The target is an RNA-binding protein, or possibly one domain of it. Its site combines helices and strands with a loop rich in ring-shaped side chains.

Target sequence: MATLTLPLKSEYFEAIKQGEKREEFRLVTPYWRKRLEGRCYDSIELTCGYPKRDDLSRRLKRPWKGYRITTLTHPHFGDEPVQVYAINVEQ

Starting nanobody sequence: QVQLQESGGGLVQAGGSLRLSCAASGNISSILLVGWYRQAPGKERELVASINSRGSTNYADSVKGRFTISRDNAKNTVYLQMNSLKPEDTAVYYCAALLPEEFTFSLNYEVYFPYWGQGTQVTVSS

Folding the sequences together gives this model.
Amino acid sequence: MATLTLPLKSEYFEAIKQGEKREEFRLVTPYWRKRLEGRCYDSIELTCGYPKRDDLSRRLKRPWKGYRITTLTHPHFGDEPVQVYAINVEQ
Amino acid sequence: QVQLQESGGGLVQAGGSLRLSCAASGNISSILLVGWYRQAPGKERELVASINSRGSTNYADSVKGRFTISRDNAKNTVYLQMNSLKPEDTAVYYCAALLPEEFTFSLNYEVYFPYWGQGTQVTVSS
């Protein structure tokens, strides 16, 4: 029973809760590689900041639906491709 | 874990120049993005310029051609050179930073910066 926990800013948490944001992104780094590649999760828990354990209003627990690795552009990186994990955060 | 200190603000006449500095604690080469934001009274904070760890820069349309962001890894400092200043550039300017593990973005590609300086006032008189 393994859960990946991702603390988020309230804006991102709310967008995921409302179904507007379907993927959460992280750079491909050694840190995220260790947390994602070769790991088996049953669920993902998204939190609004770092709530107390019993504050369920700031927690969303969803089935683990995996991730994809993709390349995208972003204004802060100009035309330079950015490799990211796109973590599925849908219900 | 990143402390930022802005300096170089002040009063300047329209058409003049200022250079802002943002000194970072630790090794600035490990920081993914440094951004300059500004906030005028009664307005929302807005991105002015950013520079990433590879040296790529991004500018708001309102400052392109007038402002230049640069970084000096040896001095652990990011600079904002502001030329051809206008009264509408009057604001508190903030330095912000983001580490690689913290990079994510909104549906509108806005990046959240977890580390901020205290701000430095820039006032441009007509």

Numbering is sequential along each chain and follows no antibody scheme, and every mutation is in the binder. All structures and outcomes here are computed, not measured.

The first step is T104M, in CDR3. The threonine rests against target Y12 and hydrogen-bonds to target E24 and the F25 backbone. Is this variant a stronger binder than the starting design? No, it is predicted to be weaker. It has no reliable modelled placement, plausibly because methionine is longer and lacks the hydroxyl those bonds would use.

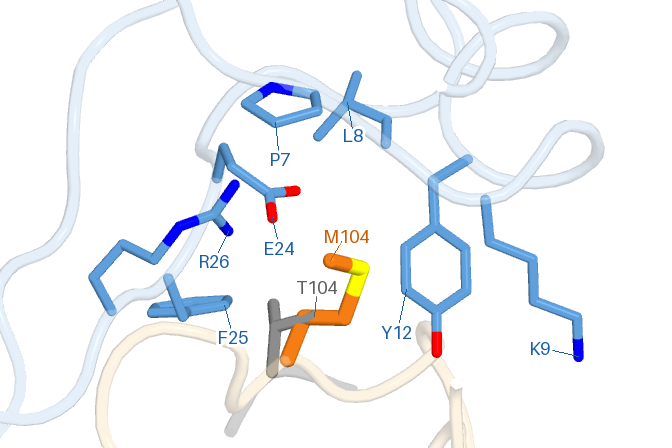
T104M near target Y12, E24 and F25, with the old side chain gray, the new one orange and target residues blue. Here and below, any dashes link polar atoms that lie close in one sampled model; the text goes by what most predictions agree on, which may be fewer bonds.

In CDR2, N52 touches target F77 and hydrogen-bonds to the backbone of target H76. Would N52S improve the design? Yes, a large improvement is predicted, and this becomes the working design. Serine keeps the F77 contact and bonds to target E80 instead. Binder S56 also bonds to E80, and both it and binder L33 now meet F77, suggesting that the smaller residue lets its neighbours settle against the target loop.

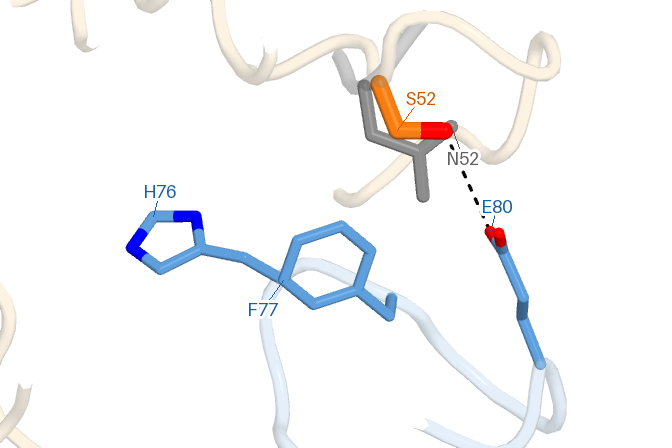
N52S beside target H76, F77 and E80.

The next step combines S50I, S52N, S56G and V111Q. S50 hydrogen-bonds to target H76, V111 lies against that histidine, and S52 and S56 each engage target F77 and E80. Does the set improve, impair or maintain binding? It likely impairs it greatly. No dependable complex emerges; losing three bonding hydroxyls may matter, but no single mutation can be blamed.

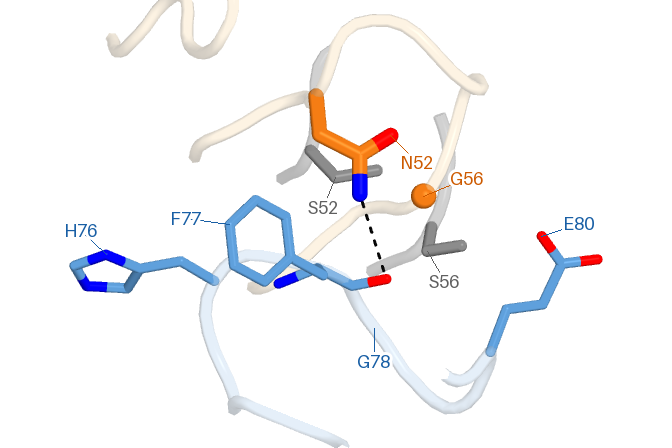
S52N and S56G near target H76, F77 and E80.

R54T replaces a CDR2 arginine that forms a salt bridge with target E80. Is the variant stronger than the working design? No, it is modelled as weaker. Threonine still touches E80 and hydrogen-bonds to it, but the charge pairing goes, as does binder S52's bond to E80. Either loss could explain the drop.

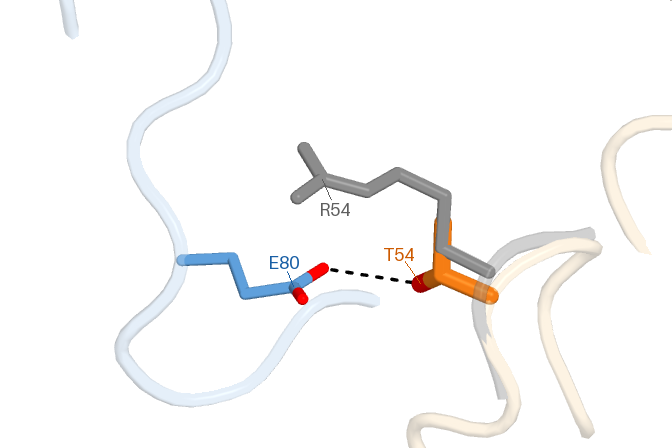
R54T with target E80.

Now take S50A, F103I, S106A and Y109D. S50 bonds to target H76, F103 nestles among target L27, H74 and F77, S106 touches target Y12, and Y109 lies along target H74 and P75. Would adopting these help? No, a major setback is predicted. The binder's position becomes uncertain, perhaps partly because two aromatic rings leave the interface.

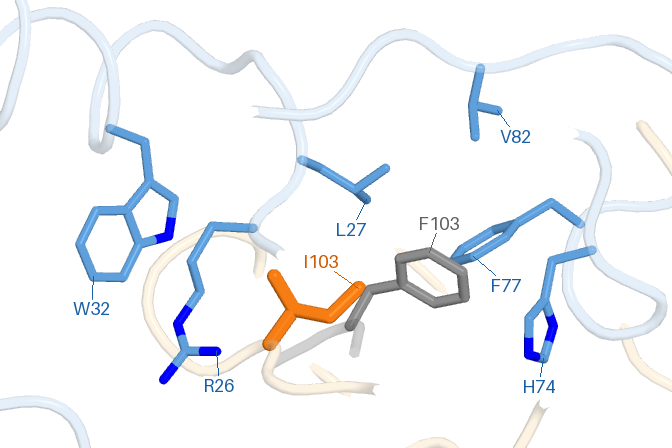
F103I among target L27, H74 and F77.

L33V shortens a CDR1 leucine that contacts target H76 and F77. What happens to binding? It likely suffers badly. No trustworthy arrangement is found, and valine may simply be too short to reach the two rings.

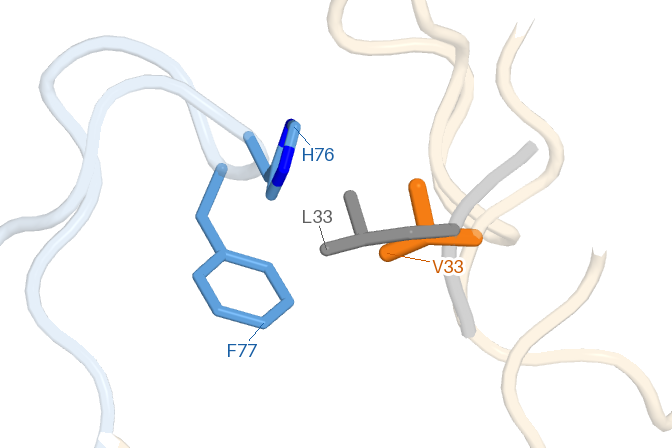
L33V beside target H76 and F77.

L32Y, S52I, Y109H and Y112H come together. L32 contacts target L27 and F77, S52 target F77 and E80, Y109 target H74 and P75, and Y112 target K9 and Y12. Is this a stronger binder? No, it is expected to be far weaker. It cannot be placed reliably. Crowding around F77 is one possibility, though the four effects cannot be separated.

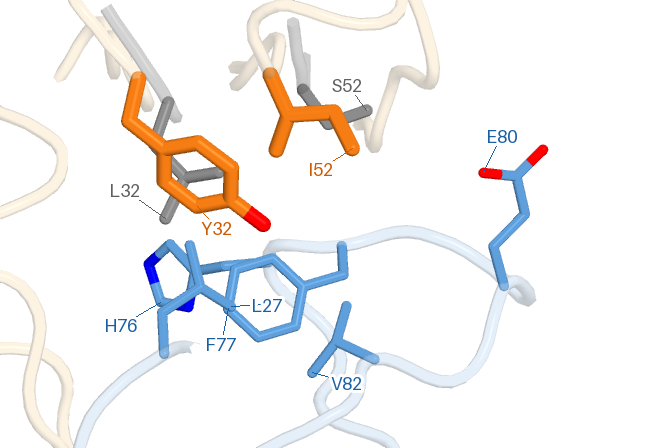
L32Y and S52I near target L27, F77 and E80.

V111L enlarges the CDR3 valine resting on target H76. Would this improve the working design? No, the computed setback is large. Leucine reaches target H74 and F77 as well, and binder F103 gains target V82 and V84. However, F103 leaves H74 and binder Y109 leaves target P75, so the bulk may displace its neighbours.

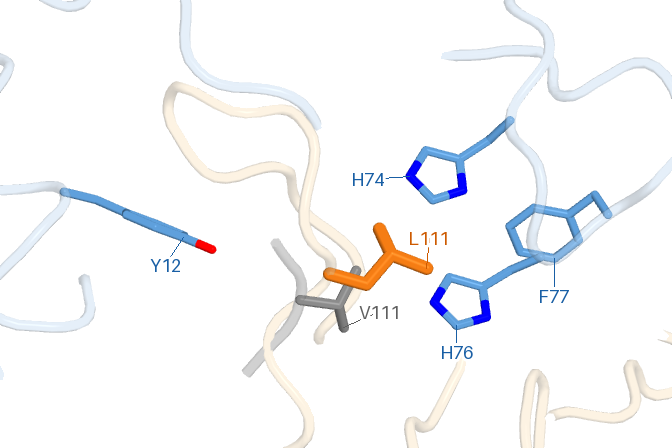
V111L among target H74, H76 and F77.

V111I changes the same contact with target H76 while keeping valine's branching near the backbone. Does binding rise, fall or hold? It likely falls sharply. Isoleucine also touches target H74, H76 and F77, while binder Y109 stops packing against target H74 and P75. Both results suggest that an extra carbon here disturbs the fit despite adding contacts.

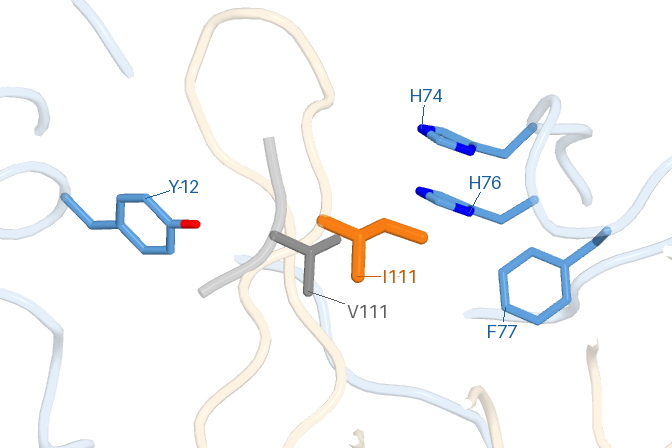
V111I among target H74, H76 and F77.

Y109G removes a CDR3 ring lying against target H74 and P75. Is the variant stronger? No, it is predicted to be much weaker. Its backbone hydrogen bond to H74 survives, so the cost probably comes from lost packing or glycine's flexibility.

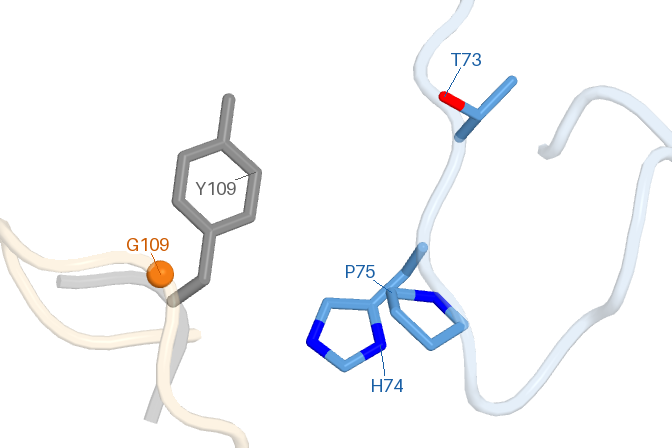
Y109G beside target T73, H74 and P75.

F113Y adds a hydroxyl to a CDR3 ring that touches target H76. Would the swap help? No, it is modelled as a large setback. Tyrosine keeps the contact and hydrogen-bonds to H76, while binder S50's bond shifts to that histidine's backbone and binder S56 stops packing against target F77. The rearrangement may cost more than the new bond provides.

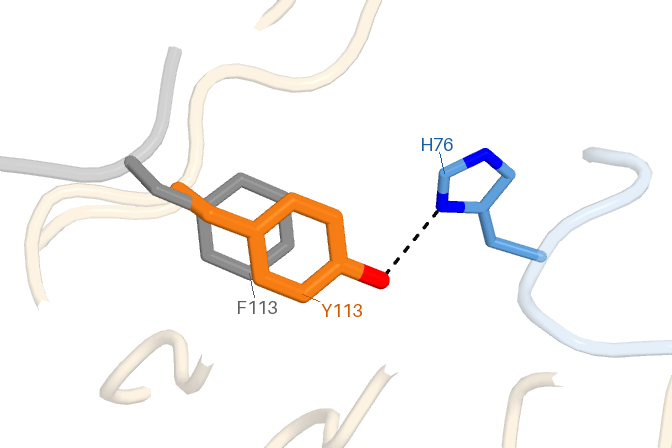
F113Y with target H76.

Consider S52D, T104L, F105L and S106N. S52 bonds to target E80 and T104 to target E24 and F25, while F105 sits against target F25, L72 and H74, and S106 against target Y12. How does binding respond? It is likely much impaired. No convincing complex forms. An acid beside E80 and the loss of threonine's hydroxyl are both plausible causes.

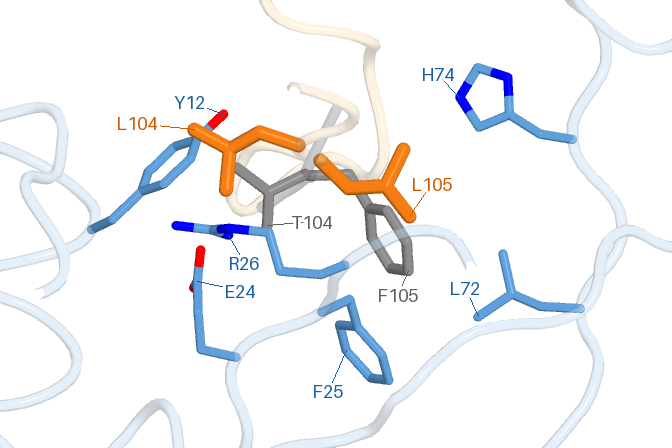
F105L and T104L near target E24, F25, L72 and H74.

Another step joins S50D, F105L, S106D and E110A. S50 bonds to target H76, F105 contacts target F25, L72 and H74, S106 touches target Y12, and E110's backbone bonds to that tyrosine. Is this variant stronger? No, it is predicted to be about equivalent, so the working design stays. Binder D50 keeps the H76 bond, L105 still meets F25, D106 approaches the like charge of target E11, and A110 only grazes the target. Gains and losses may cancel.

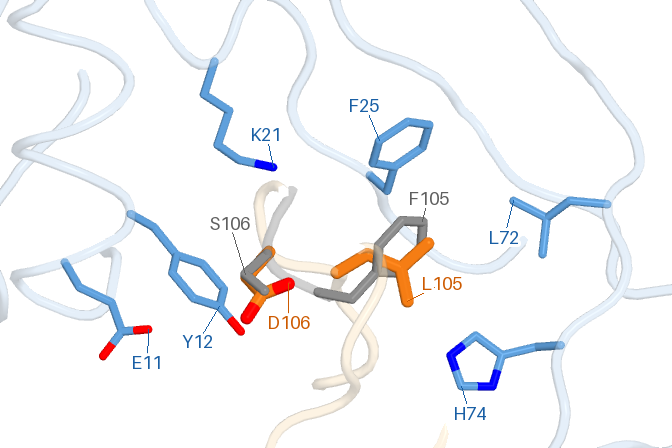
F105L and S106D near target E11, Y12 and F25.

F105Y extends the CDR3 ring set against target F25, L72 and H74. Would it be an improvement? No, a severe setback is expected. The binding geometry is left unresolved; this largely nonpolar spot may lack room or a partner for a hydroxyl.

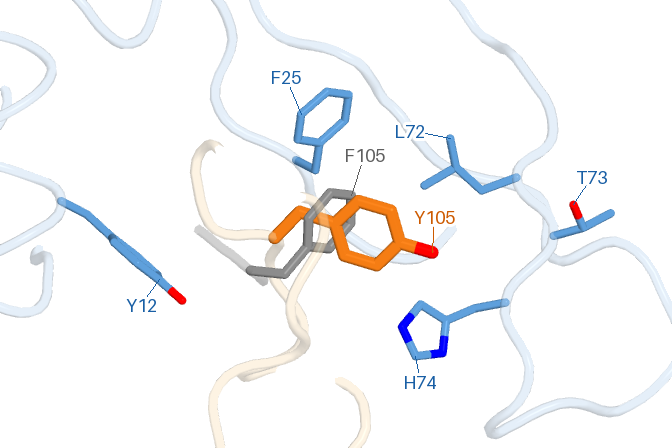
F105Y among target F25, L72 and H74.

Next come N58Y, S106A, E110R and Y112D. N58 touches target P75, the other three engage target Y12, and Y112 also lies against target K9. Do they improve, impair or maintain binding? They likely improve it, and all four join the working design. Binder Y58 and A106 keep their packing partners, R110 forms a salt bridge with target E11, and D112 touches K9 and bonds to Y12, though it sits near E11's negative charge. Better charge matching may contribute, but no mutation is isolated.

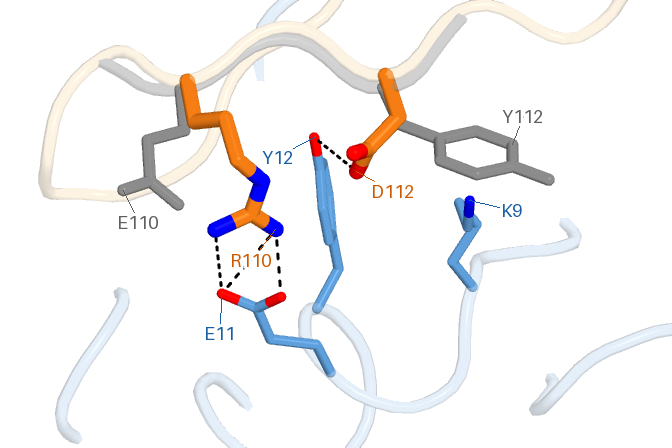
Y112D and E110R beside target K9, E11 and Y12.

R110G removes the arginine now paired with target E11. Is the result a stronger binder? No, it is computed to be far weaker. No reliable placement remains, which could reflect the missing salt bridge, a floppier CDR3, or both.

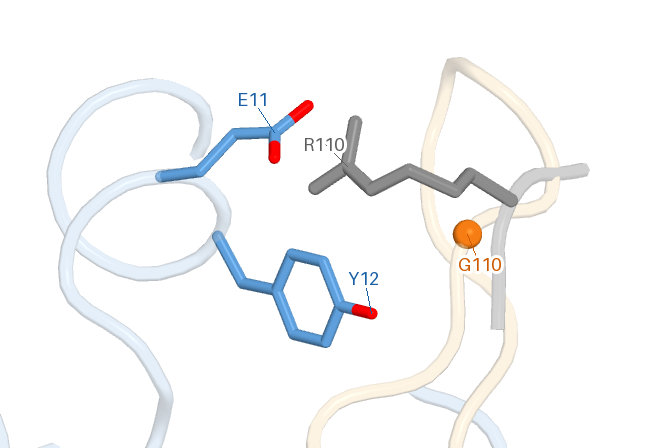
R110G beside target E11 and Y12.

F105L now comes alone, replacing the ring against target F25, L72 and H74. Would it improve the working design? Yes, an improvement is predicted, and it is carried forward. Leucine gives up L72 and H74 but keeps F25 and the backbone bond to target K21, while binder T104 gains a hydrogen bond to target R26. A smaller nonpolar residue may seat the loop better, a benefit perhaps masked in the earlier combinations.

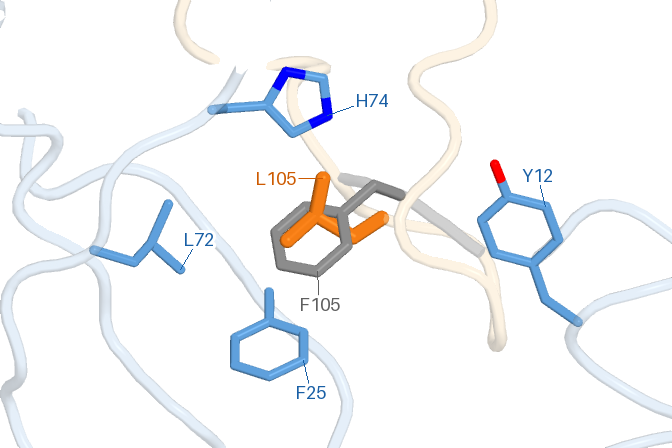
F105L among target F25, L72 and H74.

L33F puts a ring in place of the leucine touching target H76 and F77. Does binding gain, lose or hold? It likely loses. Phenylalanine keeps both contacts, but binder S52 parts from target F77 and E80. With valine also faring poorly, leucine appears to offer reach without crowding.

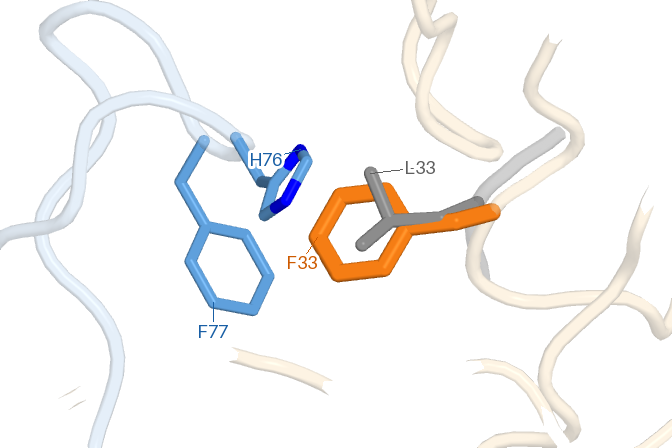
L33F beside target H76 and F77.

The best design overall carries N52S, N58Y, F105L, S106A, E110R and Y112D, and is predicted to bind far better than the start.

Final sequence: QVQLQESGGGLVQAGGSLRLSCAASGNISSILLVGWYRQAPGKERELVASISSRGSTYYADSVKGRFTISRDNAKNTVYLQMNSLKPEDTAVYYCAALLPEEFTLALNYRVDFPYWGQGTQVTVSS

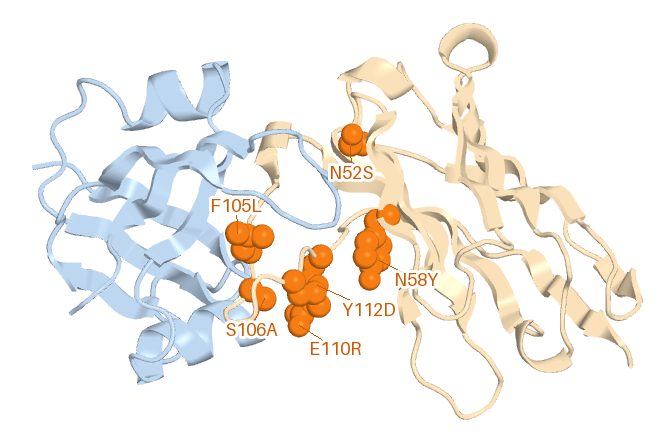
The final complex, with the target pale blue, the binder pale orange and side chains that differ from the start as orange spheres.

The predictions favor a close fit around the target loop from H74 to E80. On the binder, that means leucine at 33, valine at 111, tyrosine at 109 and phenylalanine at 113, with a small serine at 52 and arginine at 54 facing target E80. Binder L32, S50, S56 and F103 also line this region, though none is tested alone.

Along the target strand from E24 to R26, they favor a hydrogen-bonding threonine at binder position 104 and a nonpolar leucine at 105. Near target E11 and K9 they favor opposite charges, binder R110 and D112, as part of a set with Y58 and A106. They argue against extra bulk at binder positions 33 and 111, a shorter side chain at 33, added hydroxyls at 105 and 113, and glycine at 109 or 110. A new contact tends to fare poorly when it unsettles those around it.